How does an antibody grip a surface made largely of loops, where exposed backbone, methionine and proline lie next to charged side chains? It has to cover the greasy parts without leaving polar groups buried and unpaired. That is the problem posed by our target, a DUF4232 domain-containing protein from Streptomyces himalayensis. Every structure and outcome here comes from a model's prediction, and none from an experiment.

Here is the target: MGLRAQTVTLTNCGKQPYRLNGYPSVRVLDENGKVMDGVKAVQGTDSIPMAPPEDAEPGPLILDPGESAQTNLVWRSGAQAGTYLRIAPAAGDEPVTVRVADPLDIGPEGELGATAWHMAEDETAPARPMTAAPTEGAAARR

And here is the starting antibody Fv: VH: EVKLQESGPSLVKPSQTLSLTCSVTGDNLTKMQISWIRQFPGNRLEYMGFVSSSGDTIYNPSLKSRISITRDTSKNQYYLDLNSVTTEDTAVYYCANLRRGYWGQGTTVTVSS VL: DIELTQSPATLSVTPGNSVSISCRASQSLTLFFLGQQLFWYQQKSHESPRLLIKYAKILESGIPSRFSGSGSGTDFTLSINSVETEDLAVYFCQQNVTEPLTFGGGTKLEIK

Backbone model:
């Protein structure tokens, strides 16, 4: 079982500033679109063996139109194959479902750590598009 | 500001179970990850296993039939049991939080008849 | 398992000179986003290991700046500039890519 990571990017495709704070709400879905009950998303990386500490403290961000924020998903690999993410900017927000480019191979522990949202700094992250339109309805892109 | 301390017997007979305790003290003890590492005579280090902050365990496959790592979070104690020991299990045993770089002082265990 | 091979097994050096210690991994230690999953430890006689370098090249807090790390992929180096007598120790590399986590065999630094 090895350490894995994947970046999810949220872009404000709306016309208004979008407020973002803390951690995403994440569920992992199998190829049939069913929630994988054996997989638990957790806030931060503290429960993922030897995962790096979070670089960013949770806190408020403002995304102007066209700006993006990122969360990093970190897990130990295994046989639980995730095909989709159901992800929202925060718990209680409207989620979107996105297909992952490469299946998430989640370990038997079933934990997937998500870092706090942080401003995207460059374009080196893998393409994991997410619709960013929590209040105004906008299309996601990477 | 976090201290780890191993305790347990220094001598164990072959075929018995080696049982060690790691006591953790200090600040911010929620979310601790604890690994057990042993060091054989001649300095070789071997990662034995891990217990996560959520209580999930990972064991080195070379030991998985003999090892058990458990915890009591109300006491901030973490336990290592290694069954059916032989003289080849003679080592210094450490508990550690490898992610943060905290190591206990180690406890020497000799397996001898 | 990822095998880590350290060389040399033993070094002897006069204080004030510089040394380098090699760690070679049997497969790449580079993870996307997470970087080089290679760590260096120092262990003095009768002490537990002490973390020196994280992620191949990030110096742990409180470690003297004469220590540095470099490398990527499968080849890594720990360097000590202007070695001091207190640097007498065994040095280990450790990988965090695959379970079980593994350590190199160690390099003993002797001071003359």
């Amino acid at each position: 079982m090895g350490l894995r990571a994947q970046t999810v990017t949220l872009t404000n495709c709306g016309k208004q500033p979008y407020r973002l704070n803390g951690y995403p709400s994440v569920r992992v879905l199998d190829e049939n679109g069913k929630v994988m009950d054996g997989v638990k998303a957790v806030q931060g990386t503290d429960s993922i063996p030897m995962a790096p500490p979070e670089d960013a403290e949770p806190g408020p961000l403002i995304l102007d139109p066209g700006e993006s924020a990122q969360t990093n998903l970190v897990w130990r690999s295994g046989a639980q194959a995730g095909t989709y993410l159901r992800i929202a900017p925060a718990a209680g927000d409207e989620p979107v479902t996105v297909r992952v480019a490469d299946p998430l191979d989640i370990g038997p522990e079933g934990e997937l750590g998500a870092t706090a949202w942080h401003m995207a700094e460059d374009e080196t992250a893998p393409a994991r598009p997410m619709t960013a339109a929590p209040t105004e309805g906008a299309a996601a892109r990477r | 500001e976090v201290k780890l301390q191993e305790s347990g017997p220094s001598l164990v007979k072959p075929s018995q179970t080696l049982s060690l305790t790691c006591s953790v003290t200090g600040d911010n003890l929620t979310k601790m990850q604890i690994s057990w590492i042993r060091q054989f005579p001649g300095n070789r280090l071997e990662y034995m296993g891990f217990v996560s902050s959520s209580g999930d365990t990972i064991y080195n496959p070379s030991l998985k039939s003999r090892i058990s790592i458990t915890r009591d979070t109300s006491k901030n104690q973490y336990y290592l049991d290694l069954n059916s020991v032989t003289t080849e299990d003679t080592a210094v045993y450490y508990c550690a939080n490898l992610r943060r770089g905290y190591w206990g002082q180690g406890t020497t265990v000799t397996v001898s008849s | 398992d990822i095998e880590l091979t350290q060389s040399p097994a033993t070094l002897s050096v006069t204080p004030g000179n510089s040394v380098s210690i090699s760690c070679r991994a049997s497969q790449s230690l580079t993870l996307f986003f997470l970087g080089q999953q290679l760590f260096w430890y120092q262990q003095k006689s009768h002490e537990s290991p002490r973390l020196l370098i994280k992620y191949a090249k990030i110096l742990e807090s409180g470690i003297p700046s004469r220590f540095s790390g470099s490398g990527s992929g499968t080849d890594f180096t720990l360097s000590i500039n202007s070695v001091e007598t207190e640097d007498l120790a065994v040095y280990f590399c450790q990988q965090n890519v695959t379970e079980p986590l593994t350590f190199g065999g160690g390099t003993k630094l002797e001071i003359k």

Numbering runs sequentially along each chain. At the outset, the heavy chain lies mainly along the target loop from T45 to P53, while the light chain reaches the target's N-terminus and the strand bearing N72, V74 and R76.

We begin with light-chain Q37M, in CDR-L1, where the glutamine only grazes target L3. The mutant is a far poorer predicted binder, and we keep the starting design. The model cannot place it on the target with confidence. So faint a contact does not explain the loss, though the amide may help shape its own loop.

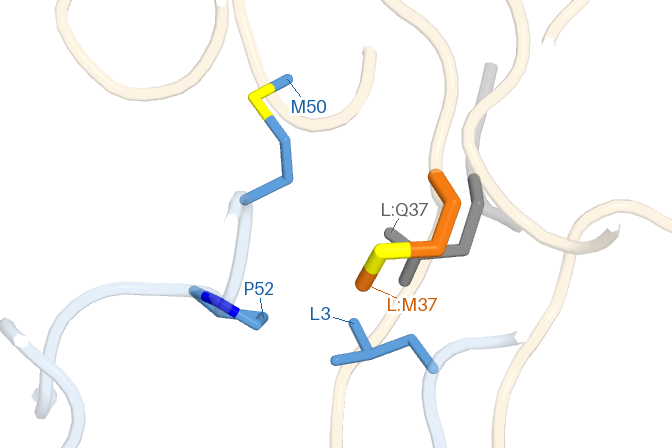
Light-chain Q37M near target L3, M50 and P52, with the old side chain gray, the new one orange and the target's residues blue. The close-ups each come from a single predicted structure, whose polar contacts are dashed; the description keeps to bonds found in a majority of the models.

Round two tries light-chain N96W, in CDR-L3. The asparagine rests against target M50 and hydrogen-bonds to both its backbone and target R76. Tryptophan gives a far poorer predicted binder and is dropped. No reliable pose emerges, plausibly because a bulky ring cannot fit where a small amide sat between polar partners.

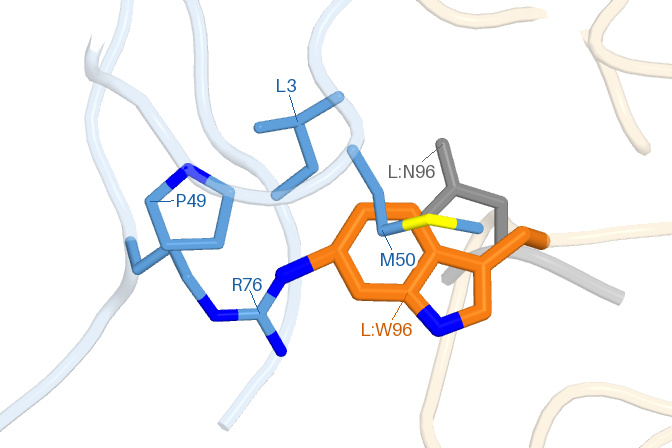
Light-chain N96W with target L3, P49, M50 and R76.

Round three combines heavy-chain L29V with light-chain E99L/L101I. Heavy-chain L29 has no lasting target contact. Light-chain E99 lies against target M1, pairing backbone to backbone, and light-chain L101 touches target M50. This is a better predicted binder, and it becomes the running best.

Heavy-chain V29 remains out of contact and light-chain I101 stays on M50, while light-chain L99 keeps its hold on M1 and adds packing against target R76. Elsewhere, heavy-chain R100 reaches target P53, but heavy-chain K31 and S54 let go of target D46 and E111, respectively. Leucine may suit the methionine and the arginine's hydrocarbon stem, although this round cannot divide the credit.

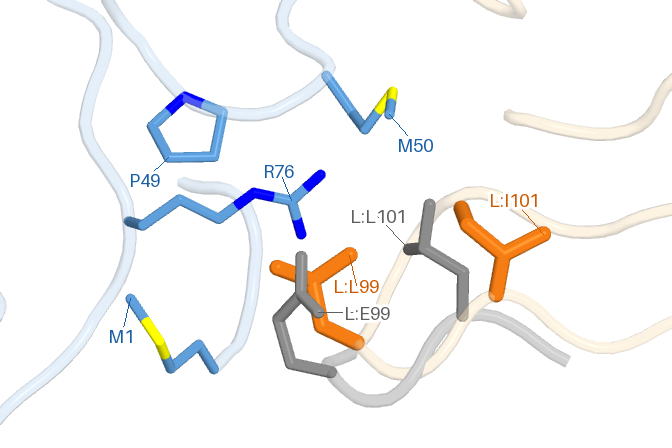
Light-chain E99L/L101I with target M1, P49, M50 and R76.

In round four we have heavy-chain R99Y with light-chain F32W/N96Q. The arginine, in CDR-H3, forms a salt bridge with target D46, bonds to the backbone of A51, and lies against M50 and P53. The phenylalanine covers target A5, Q6 and T7, and the asparagine bridges M50 and R76. The result is a far poorer predicted binder, which we discard. Its placement is uncertain. Losing the salt bridge is a reasonable suspect, but any of these mutations could be responsible.

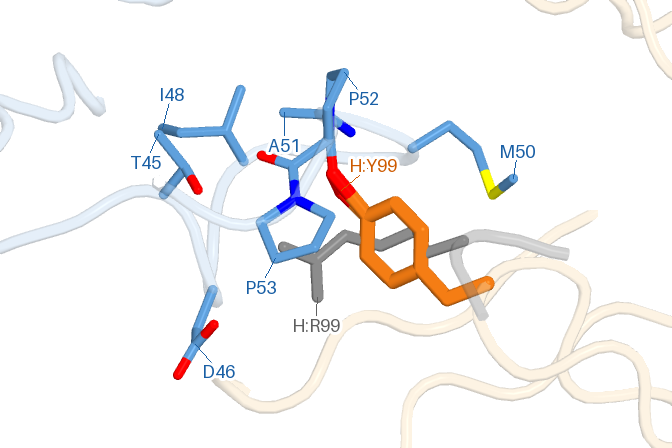
Heavy-chain R99Y with target T45, D46, I48 and M50 through P53.

Round five takes light-chain N96S alone, replacing the amide that bonds to target R76 and the M50 backbone. The serine version is a poorer predicted binder, so asparagine stays. Serine touches M50 and bonds to R76 through its own backbone, but the hydrogen bond to M50 is gone. It is probably too short to span the gap.

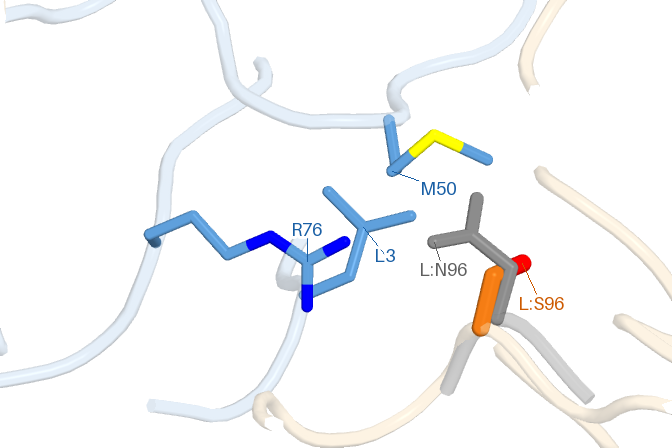
Light-chain N96S with target L3, M50 and R76.

Next comes light-chain L99E, putting glutamate back where leucine contacts target M1 and R76. That makes a far poorer predicted binder, and the running best keeps leucine. The model finds no convincing pose. You might expect an acid to welcome a nearby arginine, but nonpolar packing seems to matter more. Since the starting design did dock with glutamate, the size of the penalty may depend on the accompanying mutations.

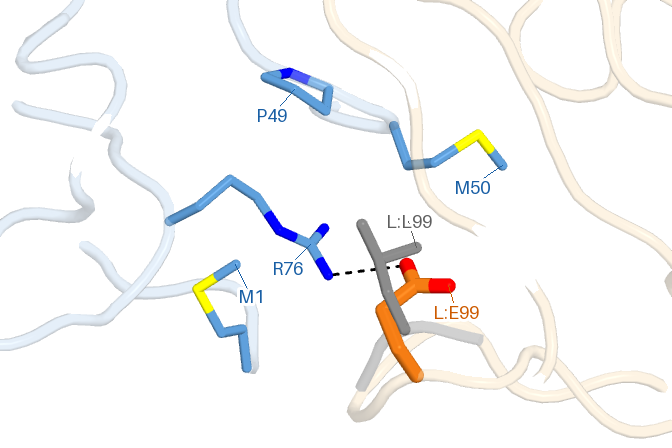
Light-chain L99E with target M1, P49, M50 and R76.

Round seven tries light-chain L99F, again replacing the leucine that lies on target M1 and R76. The mutant is about as good a predicted binder, and leucine is retained. Phenylalanine preserves the backbone pairing with M1 and packs against target P49, M50 and R76, while heavy-chain R99 loses touch with M50. Apparently either hydrophobic side chain serves, and the extra bulk buys nothing.

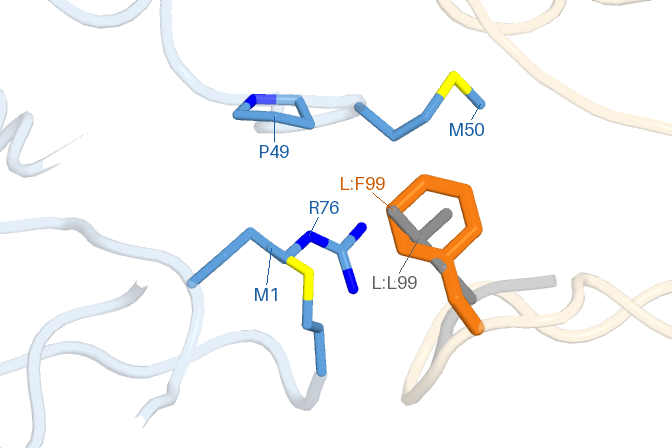
Light-chain L99F with target M1, P49, M50 and R76.

Round eight pairs light-chain F33V/T98D. The phenylalanine, in CDR-L1, sits on target A5 and N72, and the threonine, in CDR-L3, only brushes target M1, G2 and R76. Together they yield a better predicted binder, and both go forward.

Valine keeps the old contacts and adds target Q6, aspartate hydrogen-bonds to the backbone of M1 and G2, and heavy-chain K31 returns to target D46. A carboxylate is a natural partner for exposed backbone NH groups, and valine may settle closer to the strand, but neither mutation is tested alone.

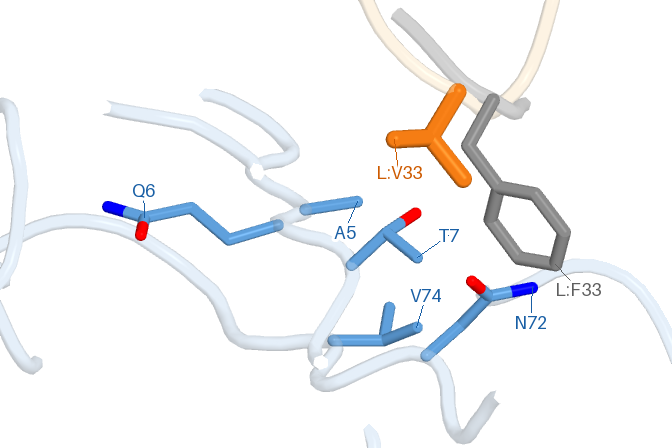
Light-chain F33V with target A5, Q6, T7, N72 and V74.

In round nine, light-chain L31V shortens a CDR-L1 side chain that rests on target L3. We get a better predicted binder and a new running best. Valine still touches L3, and now light-chain Q37 packs there too. Perhaps the smaller residue lets the loop close more snugly around the target's leucine.

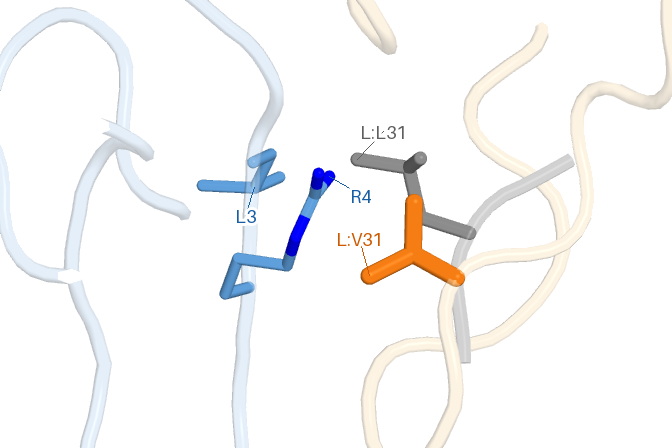
Light-chain L31V with target L3 and R4.

Round ten brings light-chain N96E/D98F, replacing the asparagine bonded to target M50 and R76 and the aspartate bonded to target M1 and G2. This design is a far poorer predicted binder and is set aside.

Glutamate touches M50 and bonds to R76 through its own backbone, while phenylalanine merely lies against G2. Heavy-chain R99 and light-chain V31 gain contacts, while heavy-chain Q33 and light-chain V33 lose some. Both mutations give up hydrogen bonds to target backbone, a likely cost that we cannot apportion.

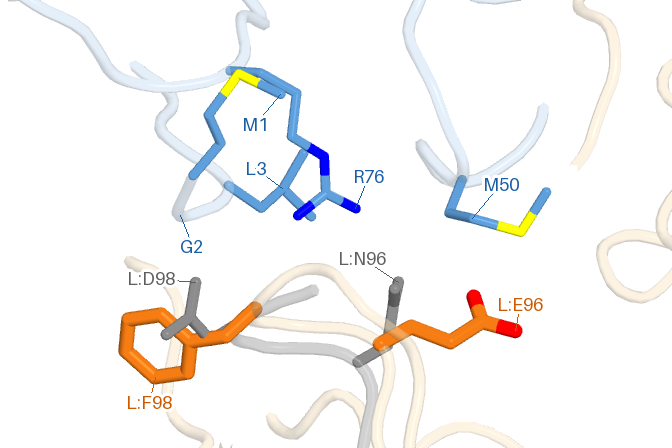
Light-chain N96E/D98F with target M1, G2, L3, M50 and R76.

Round eleven moves to CDR-H1 with heavy-chain Q33E. The glutamine hydrogen-bonds to the backbone of target D46, I48 and M50 and touches P49. Glutamate makes a poorer predicted binder, so we keep glutamine.

The new side chain only packs against M50. Heavy-chain R99 shifts to the backbone of D46 and I48, abandoning its salt bridge and its bond to target T45, and heavy-chain S53 loses its bond to target S47. The shape is nearly unchanged, but a carboxylate cannot donate hydrogen bonds to carbonyls, which probably unsettles this network.

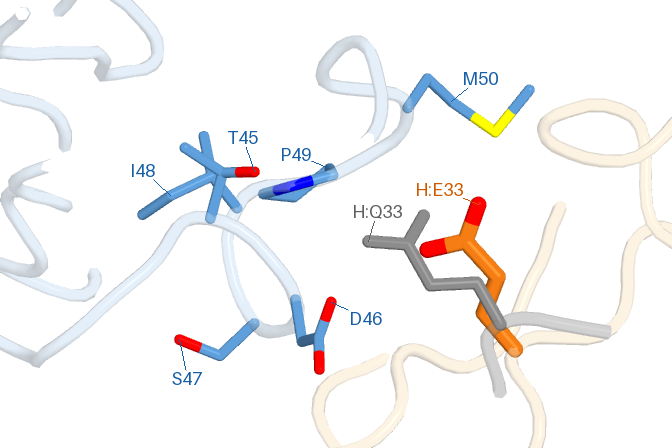
Heavy-chain Q33E with the target loop from T45 to M50.

For round twelve we have heavy-chain F50I, in CDR-H2, where the ring lies on target P49. Isoleucine gives a better predicted binder and joins the running best. It contacts target M50 instead, while heavy-chain Q33 gains packing on target D46, and heavy-chain S52 both touches target S47 and bonds to its backbone. Removing the ring may let the target loop seat closer.

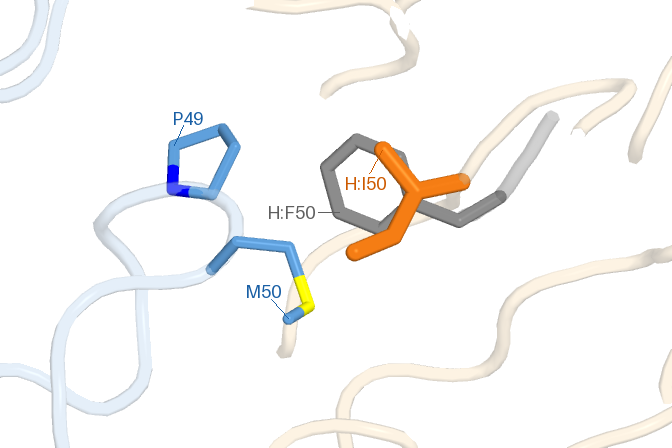
Heavy-chain F50I with target P49 and M50.

Round thirteen combines heavy-chain I58L with light-chain F32M/L99F. The isoleucine touches target M1 and P49, the phenylalanine now just skims target A5, and the leucine contacts target M1 and R76. The design is neither a clearly better nor a clearly poorer predicted binder, so the running best stands.

Heavy-chain L58 keeps only P49, light-chain M32 reaches target P126, and light-chain F99 retains just its backbone pairing. Heavy-chain R100 loses a salt bridge to target D55, and light-chain V97 a bond to R76. These contacts may be dispensable, or the changes may offset one another.

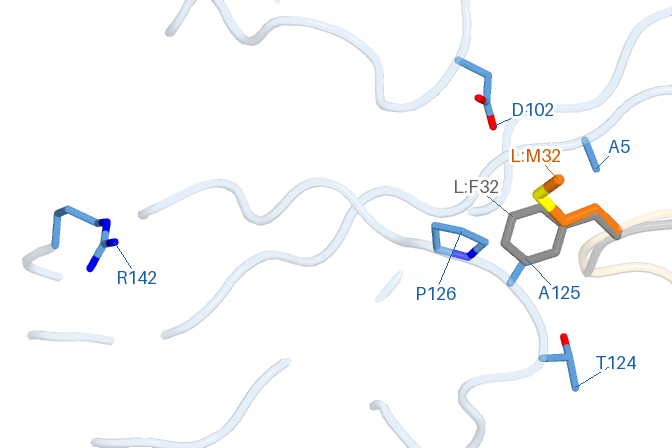
Light-chain F32M with target A5, D102, T124, A125, P126 and R142.

Round fourteen tests light-chain L34F/N96D. The leucine nestles among target L3, A5, P52 and V74, and the asparagine links target M50 and R76. The pair produces a far poorer predicted binder and is not kept.

Phenylalanine touches the same residues, whereas aspartate lies against M50 without the asparagine's hydrogen bonds. Heavy-chain S54 regains target E111, but heavy-chain Q33 and light-chain V33 lose some packing. Losing the amide fits the other results at this position, though crowding by the ring could contribute.

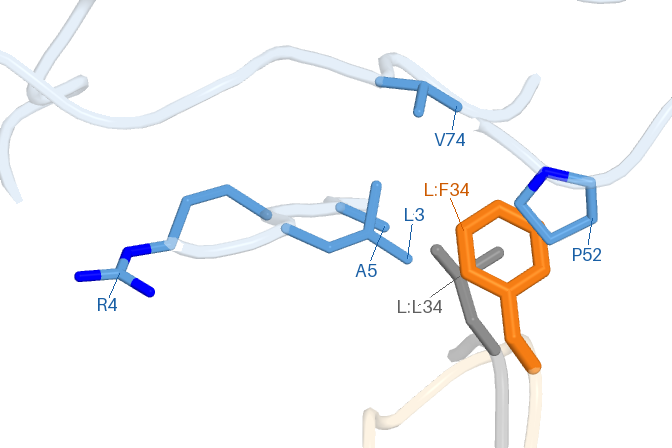
Light-chain L34F with target L3, R4, A5, P52 and V74.

The best design overall is therefore the one from round twelve, carrying heavy-chain L29V/F50I and light-chain L31V/F33V/T98D/E99L/L101I. It is a far better predicted binder than the start, with a confidently modelled interface.

Its sequence is: VH: EVKLQESGPSLVKPSQTLSLTCSVTGDNVTKMQISWIRQFPGNRLEYMGIVSSSGDTIYNPSLKSRISITRDTSKNQYYLDLNSVTTEDTAVYYCANLRRGYWGQGTTVTVSS VL: DIELTQSPATLSVTPGNSVSISCRASQSLTVFVLGQQLFWYQQKSHESPRLLIKYAKILESGIPSRFSGSGSGTDFTLSINSVETEDLAVYFCQQNVDLPITFGGGTKLEIK

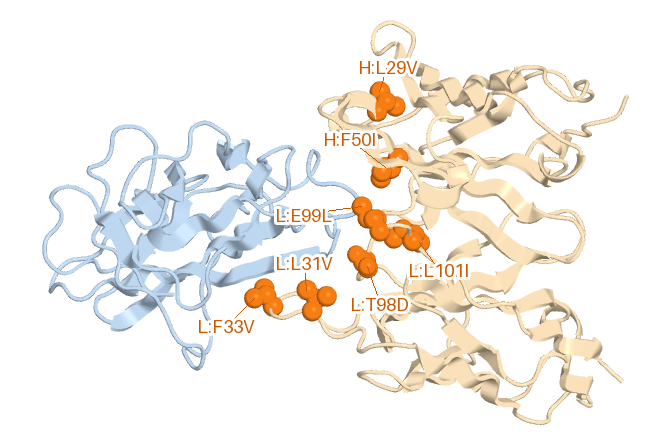
The whole final complex, with the target pale blue, the binder pale orange and side chains that differ from the start as orange spheres.

So what does this target want? The predictions favor precise partners for its exposed backbone: glutamine at heavy-chain 33 along the target's D46 to M50 stretch, and asparagine at light-chain 96 between target M50 and R76. With less direct evidence, they favor arginine at heavy-chain 99 for target D46 and aspartate at light-chain 98 for the target's N-terminus.

Around those anchors they favor compact hydrophobic residues: isoleucine at heavy-chain 50 against target M50, and valine at light-chain 31 against target L3. Valine at light-chain 33 and leucine at 34 fit that pattern, though neither is tested alone. Light-chain 99 takes leucine or phenylalanine, and light-chain 37 is best left as glutamine. What the predictions disfavor is an acid at heavy-chain 33 or light-chain 99, and any of the tested departures from asparagine at light-chain 96.